Designing a minibinder against an ArnR1-like winged helix-turn-helix protein

Our target is an ArnR1-like winged helix-turn-helix domain-containing protein from Nitrososphaeria, possibly just one domain of it: MNREPINEDINPIYLNVAITESILLACIKGSSFSEIEFHIPRIIPTSKAVLRKYMHHLINNSFISYNRIRKVYLIEANGWDLLYSIYSQRESLVSDYADLIIKVESNNYDLEYQDKRTGST

We start from this 89-residue minibinder: MSLLKRESYEVEHKGKTYEILLFSINGEYILSIAEVKKGKRKVLSNFPVNVPADSGLTIEEIMEKLKKDIKEIIDALVSGVEIEDVDVN

Backbone model:
């Protein structure tokens, strides 16, 4: 009972906005997995292991997909929507979006502040 | 500070429907072309749009200029031609 193995796709996944944005931007013009693993750690604090996990989540939720003709990952329509949402929230905030996080549940996503104090801070 | 703007429309070409999106992001214009099939959108490609620096063109005006060539661009993408960018004059 100390660990519940029942994961029926109802558990939310939380994604760091900066890492996600960097991957989505790289996938606008198309990037191979090797290019993502090479370039993104040079511009944002992350590891190859974290990036592999993010790619898995982004593919599974249709934010990006693999294009077999060009042999690159490309941003999909949902990924463009997510990127637009990220930039829209950033425009309404001072450039401190460190508290902003992406919550992913099945076919949906939401941008949330990580701060749990609502209304009093 | 970057400002994100977008403009979109759909075009039918050779029996297929495509969604055309134009984004302004981080001072660049990006054209996104997706095939629409049974309500699902699959992106074929995204590429930069070269706009003259002092043109004064709005994103809507840039899209109007791109519309003149969009069917040729779609044909190139479908045939597997690699397109790195698109010029607006």
């Amino acid at each position: 009972m100390n660990r519940e193995p029942i994961n029926e796709d109802i558990n939310p996944i939380y994604l760091n906005v900066a890492i996600t944005e960097s991957i989505l931007l790289a996938c606008i013009k198309g990037s191979s997995f090797s290019e993502i693993e090479f370039h993104i750690p040079r511009i944002i604090p992350t590891s190859k292991a974290v990036l592999r996990k993010y790619m898995h989540h982004l593919i599974n939720n249709s934010f990006i997909s693999y294009n077999r003709i060009r042999k690159v990952y490309l941003i999909e329509a949902n990924g463009w929507d997510l990127l637009y949402s990220i930039y829209s929230q950033r425009e309404s905030l001072v450039s401190d979006y460190a508290d902003l996080i992406i919550k992913v549940e099945s076919n949906n996503y939401d941008l949330e502040y990580q701060d749990k104090r609502t209304g009093s801070t | 500070m970057s400002l994100l703007k977008r403009e979109s429309y759909e075009v039918e070409h050779k029996g297929k429907t495509y969604e055309i999106l134009l984004f302004s992001i981080n001072g660049e214009y990006i054209l996104s072309i997706a095939e629409v099939k049974k309500g699902k959108r699959k992106v074929l490609s995204n590429f930069p749009v070269n706009v003259p620096a002092d043109s004064g063109l709005t994103i809507e005006e840039i899209m109007e200029k791109l519309k003149k060539d969009i069917k040729e661009i779609i044909d190139a993408l479908v045939s597997g031609v690699e397109i790195e960018d698109v010029d607006v004059n």

The site is largely helical. The target presents Trp80, Leu83, Tyr84 and Tyr87, along with Leu25 and Ile28, among charged residues such as Lys29, Glu76, Asp81 and Glu91. The binder meets this surface with four strands and nearby loops. All the structures and binding effects we discuss are computed, and none is measured. Each round modifies the working design, meaning the best one so far, and is compared with it.

Round 1. We begin with L4M, I25V and E72D, and predicted affinity increases. In a binder loop, Leu4 lies against the target's Tyr84 and Tyr87. The longer, more flexible Met4 keeps these and also reaches Trp80 and Leu83. On the second strand, Val25 retains Tyr87 but draws back from the target's Leu25 and Leu83. Position 72, in the binder's helix, has no lasting contact as either residue, while the binder's Arg41 gains a hydrogen bond to the target's Asn78. Methionine's wider hydrophobic coverage is a plausible explanation, though we cannot separate the substitutions. All three enter the working design.

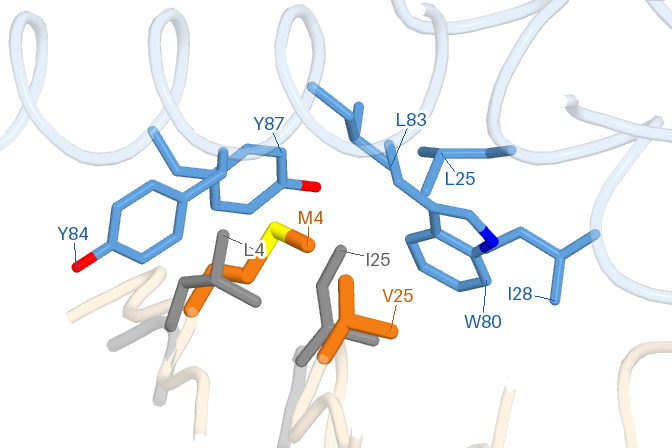
L4M and I25V beside the target's Leu25, Ile28, Trp80, Leu83, Tyr84 and Tyr87, with old side chains gray, new ones orange and target residues blue. Each close-up shows one of several predicted models, with close polar atoms joined by dashes; only those that persist from model to model count as bonds in the text.

Round 2. With N26Q, the design ranks higher. At this point the binder's loop residue Asn26 only grazes the target's Leu25 and Tyr87. Glutamine has the same amide on a chain one methylene longer, and it settles against Leu25. That extra reach probably lets it cover some hydrophobic surface while keeping a neutral polar tip. We carry Gln26 forward.

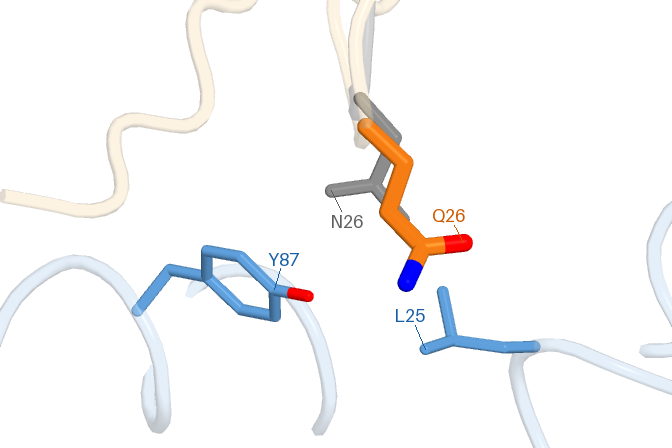
N26Q with the target's Leu25 and Tyr87.

Round 3. Next comes L21Q, on the binder's second strand, and predicted affinity increases. Neither the leucine nor the more polar glutamine makes a sustained contact with the target, so the contacts do not explain the gain. Gln21 joins the working design.

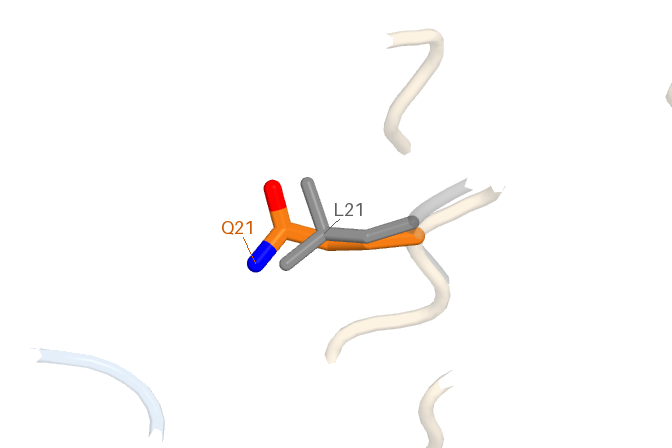
L21Q, with no target residue near enough to be drawn.

Round 4. V25A ranks far lower. The binder's Val25 makes only glancing contact with the target's Leu25, Ile28, Trp80 and Tyr87, yet with alanine the complex can no longer be modelled reliably. Isoleucine and valine both work in this position, and both are branched hydrophobic residues that favor strands. Alanine may leave a gap or weaken the sheet. We keep valine.

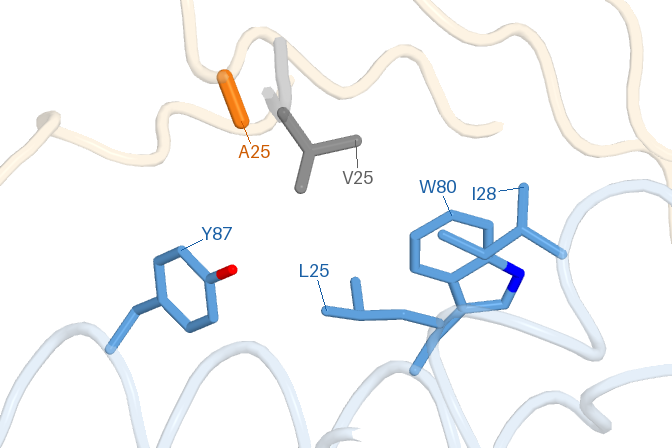
V25A with the target's Leu25, Ile28, Trp80 and Tyr87.

Round 5. Combining E19K, F23I and R41S leaves predicted affinity essentially unchanged. On the binder's second strand, position 19 just brushes the target's Ala77 with either charge, and Ile23 rests against Trp80 as Phe23 does. On the fourth strand, Arg41 contacts the target's Ala77, hydrogen-bonds to Asn78 and forms a salt bridge with Asp81, whereas the short Ser41 only skims Glu76 and Ala77. The binder's Lys42 also lets go of Glu76. New contacts may compensate, including a backbone hydrogen bond from the binder's Leu3 to the target's Glu91. The working design stays, but we see that Arg41 is replaceable in this combination.

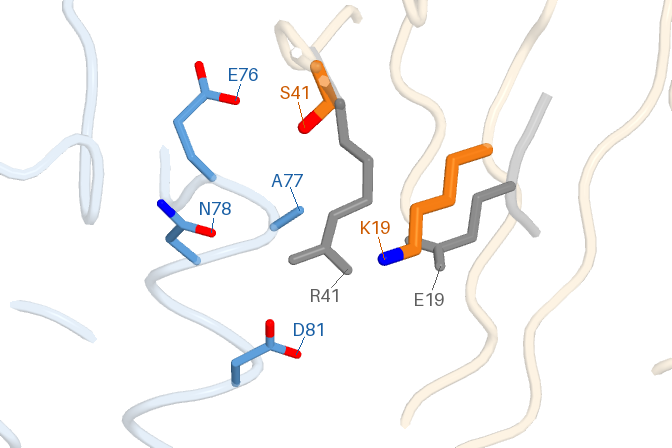
R41S and E19K with the target's Glu76, Ala77, Asn78 and Asp81.

Round 6. Under L3A, E28I and K42L, predicted affinity decreases sharply. Shortening the binder's loop residue Leu3 nearly removes its contact with the target's Glu91. On the third strand, Glu28 has a salt bridge with the target's Lys29, and isoleucine offers no lasting contact in its place. On the fourth, Lys42 hydrogen-bonds to the target's Ser65 and pairs with Glu76, which leucine hardly reaches. Removing complementary charges is a likely cost, though no substitution is tested alone. We discard the set.

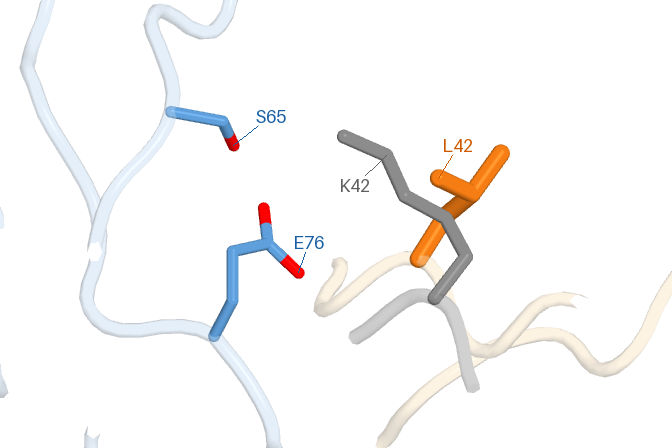
K42L with the target's Ser65 and Glu76.

Round 7. The variant carrying F23K, Q26T and R41K ranks much lower. It has no dependable binding mode, so we reason from the old contacts. Lys23 would put a charge where phenylalanine meets the target's Trp80, Thr26 may be too short for the target's Leu25, and Lys41 lacks the guanidinium group that engages Asn78 and Asp81. Any of these could contribute, and none is kept.

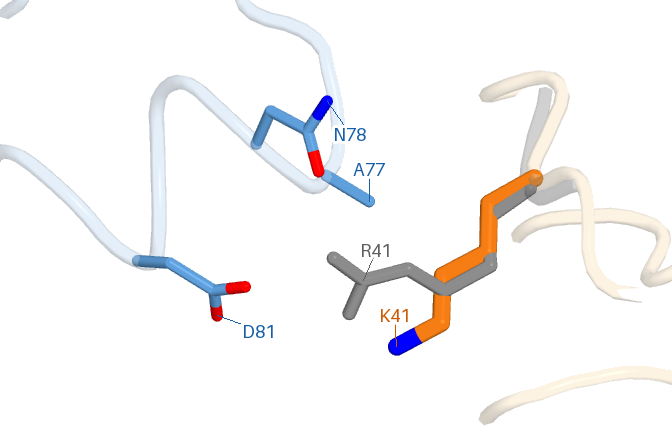
R41K, laid onto the earlier design's pose, with the target's Ala77, Asn78 and Asp81.

Round 8. V43F brings a large decrease in predicted affinity. On the fourth strand, the binder's Val43 nestles against the target's Glu76 and Ala77 and makes a backbone hydrogen bond to Glu76. Phenylalanine still touches Glu76 but loses Ala77 and that bond. The binder's Lys42 also loses its salt bridge to Glu76, and Ser32 its hydrogen bond to Trp80, although Val25 now sits closer to Trp80. The ring seems too bulky to let this strand lie close. Valine stays.

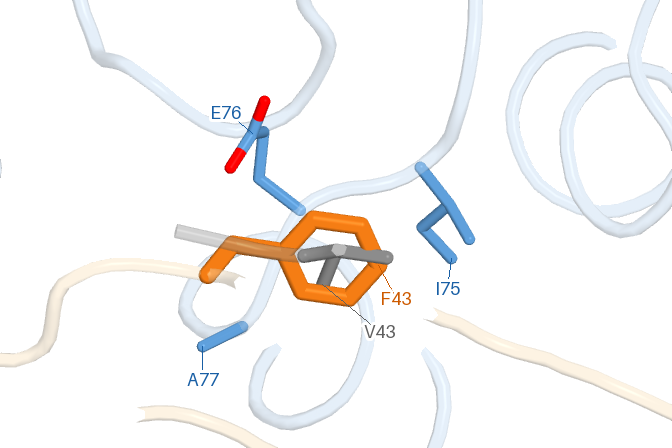
V43F with the target's Ile75, Glu76 and Ala77.

Round 9. With L3P, F23R and R41K, the ranking falls far lower. Pro3 still contacts the target's Glu91 and Arg23 still lies against Trp80, but Lys41 scarcely touches Ala77 and makes neither of arginine's polar bonds. Elsewhere, the binder's Ser32 comes off Trp80 and Arg6 comes off Tyr84, while Met1 gains Tyr87 and Val25 gains Trp80. This suggests a less favorable seating on the aromatic patch, which we cannot trace to one substitution. The working design is unchanged.

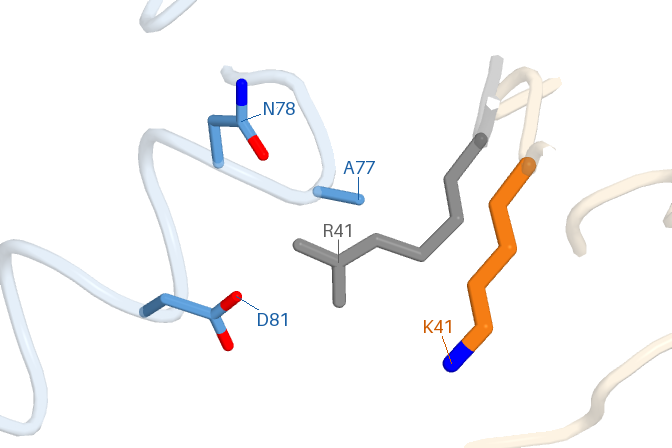
R41K with the target's Ala77, Asn78 and Asp81.

Round 10. We try L3A, Q26E and R41N, and predicted affinity decreases steeply. Ala3 only grazes the target's Tyr87 and Glu91, and Asn41 loses the bonds to Asn78 and Asp81. Glu26 keeps the target's Leu25 and adds a hydrogen bond to Tyr87, but brings its negative charge close to the target's Glu21. Repulsion may therefore compound the lost contacts. Since round 5 tolerates a short residue at 41, we should hesitate to blame that position alone. We keep none of these.

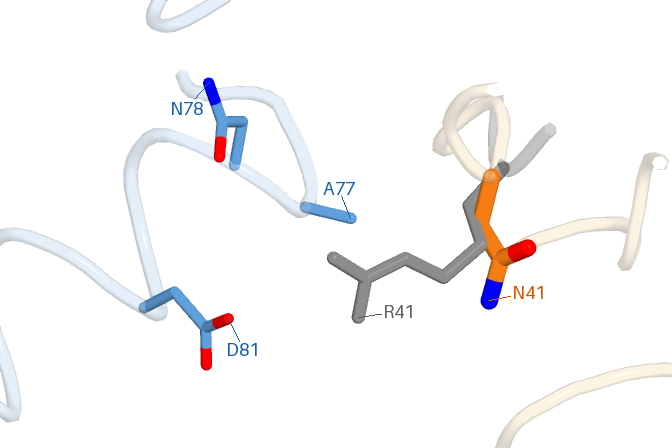
R41N with the target's Ala77, Asn78 and Asp81.

Round 11. F23Y, R41F and E82D together rank far lower, and the prediction settles on no reliable complex. Tyr23 would add a hydroxyl near the target's Trp80, and Phe41 would offer a nonpolar ring to Asn78 and Asp81. The binder's loop residue Glu82 forms a salt bridge with the target's Arg70, which the shorter aspartate might not reach. The cause remains open, and the set is dropped.

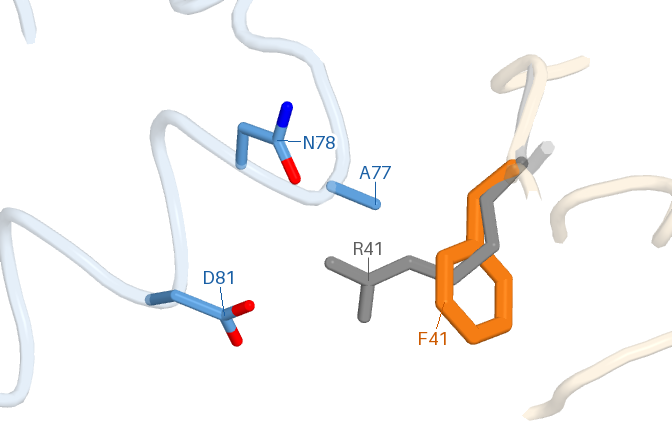
R41F, laid onto the earlier design's pose, with the target's Ala77, Asn78 and Asp81.

Round 12. After L3F, predicted affinity is about the same. Phenylalanine lies against the target's Glu91 just as leucine does. This loop position apparently has room for a ring but gains nothing from it, so Leu3 remains.

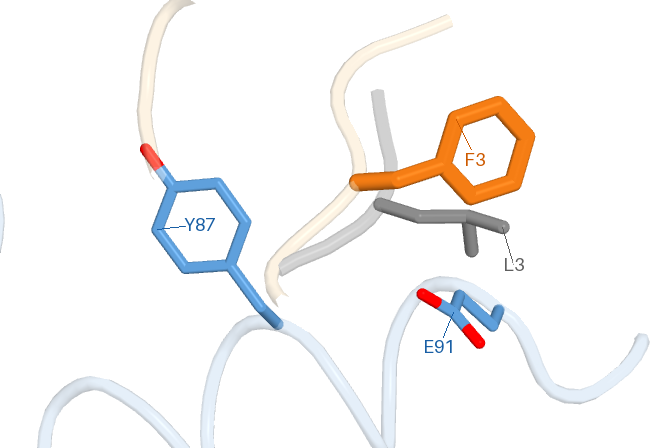
L3F with the target's Tyr87 and Glu91.

Round 13. For I30M, predicted affinity decreases greatly. On the third strand, the binder's Ile30 fits against the target's Ile28 and Trp80. Methionine is also hydrophobic, but it yields no trustworthy placement of the binder. We infer that isoleucine's compact, branched shape matters here, for the fit or for the strand itself. We retain it.

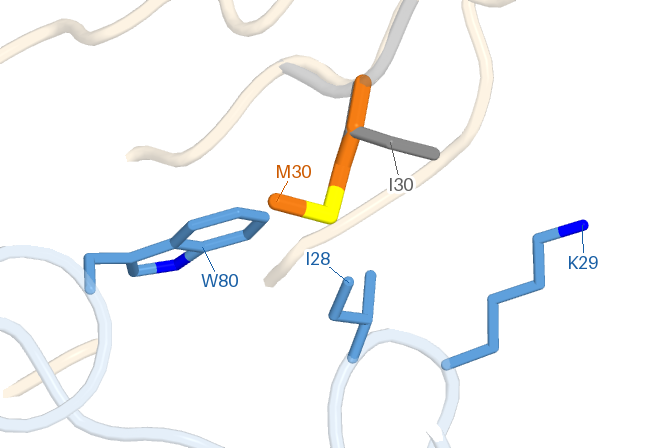
I30M, laid onto the earlier design's pose, with the target's Ile28, Lys29 and Trp80.

Round 14. Making I30H, R41K and N46F produces a design that ranks much lower, with its position on the target uncertain. The binder's Asn46, on the fourth strand, lies against the target's Trp80 and hydrogen-bonds both to it and to the backbone of Ile28 and Ile75. A phenylalanine side chain cannot make those bonds. Histidine meanwhile puts a polar ring at a position already sensitive to methionine, and Lys41 alters the group facing Asp81. We cannot apportion the loss, and keep none of them.

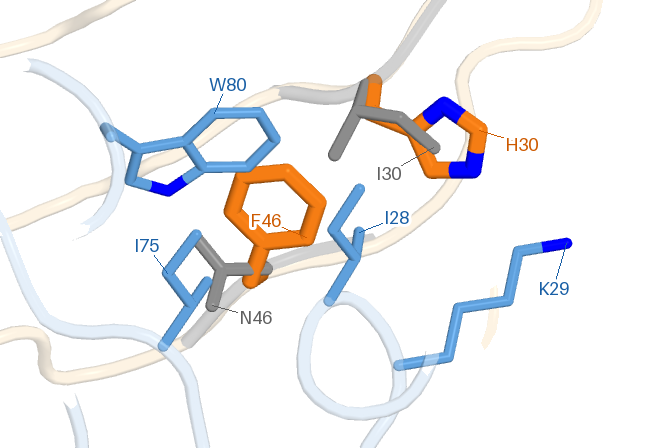
N46F and I30H, laid onto the earlier design's pose, with the target's Ile28, Lys29, Ile75 and Trp80.

Round 15. S2D leaves the ranking roughly level. Ser2, in the binder's opening loop, only brushes the target's Tyr87. Aspartate makes fuller contact there but comes near the like charge of the target's Glu21. The effects may cancel, or both may be small. Serine stays.

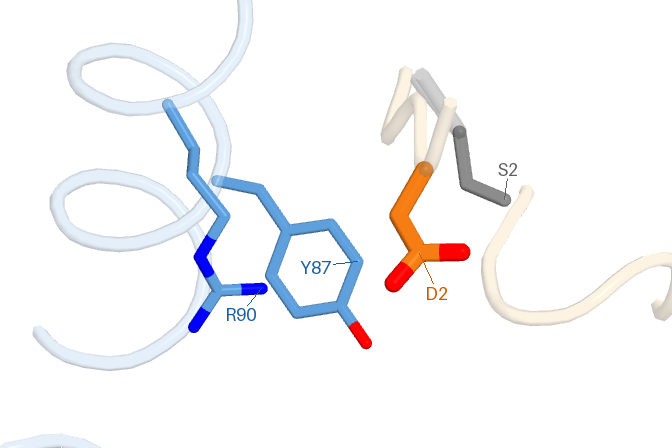
S2D with the target's Tyr87 and Arg90.

Round 16. With S32W, the design ranks far lower. On the third strand, the binder's small Ser32 sits against the target's Trp80 and hydrogen-bonds to it. With tryptophan there, no credible bound arrangement emerges. Most likely the large ring both removes that bond and crowds the space Trp80 needs. We keep serine.

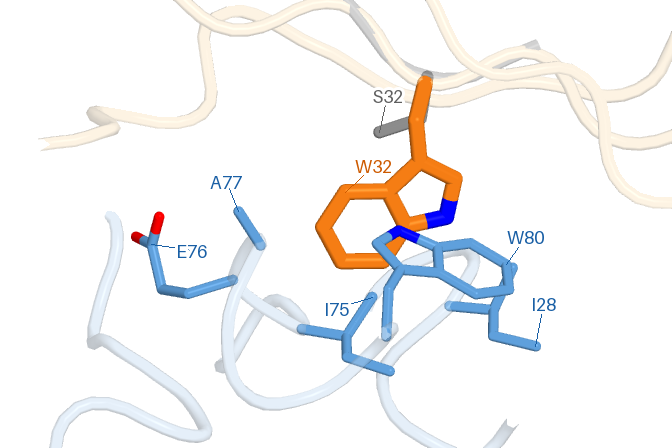
S32W, laid onto the earlier design's pose, with the target's Ile28, Ile75, Glu76, Ala77 and Trp80.

The best design overall is the one from round 3, carrying L4M, L21Q, I25V, N26Q and E72D. It ranks far higher than the start, and its interface is predicted with confidence: MSLMKRESYEVEHKGKTYEIQLFSVQGEYILSIAEVKKGKRKVLSNFPVNVPADSGLTIEEIMEKLKKDIKDIIDALVSGVEIEDVDVN

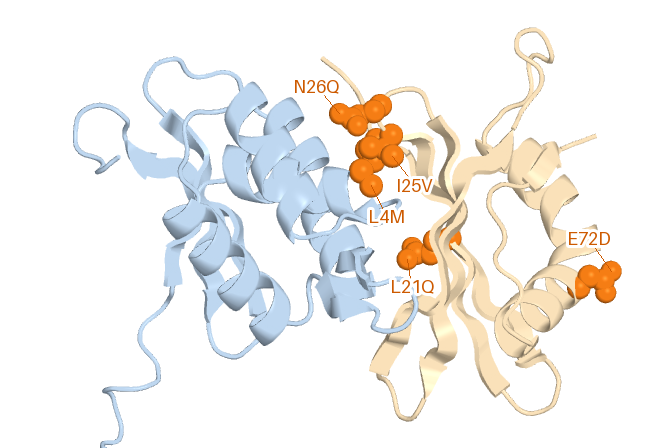
The whole final complex, with the target pale blue, the binder pale orange and side chains that differ from the start as orange spheres.

So what does this target want? The predictions favor a close fit around its Trp80. On the binder, that means branched Ile30, small polar Ser32, hydrogen-bonding Asn46 and a nonpolar residue such as phenylalanine or isoleucine at 23. They favor a branched hydrophobic residue at 25 and neutral Gln26 against the target's Leu25. Met4 spans the target's Trp80, Leu83, Tyr84 and Tyr87, though its benefit is never isolated, and position 3 accepts leucine or phenylalanine. Gln21 is favored without any evident contact.

Around that center, the predictions favor compact Val43, whose backbone bonds to the target's Glu76. The best model also pairs charges: the binder's Lys42 with Glu76, Arg6 and Arg41 with Asp81, Glu28 with Lys29, and Glu82 with Arg70. The individual worth of these pairs is uncertain, and one combination does without those of Arg41 and Lys42.

The clearest things to avoid in these predictions are bulky rings at 32 or 43, methionine at 30 and alanine at 25. Charges at 23, an acid at 26 and a ring at 46 also call for caution, though we see them only alongside other substitutions.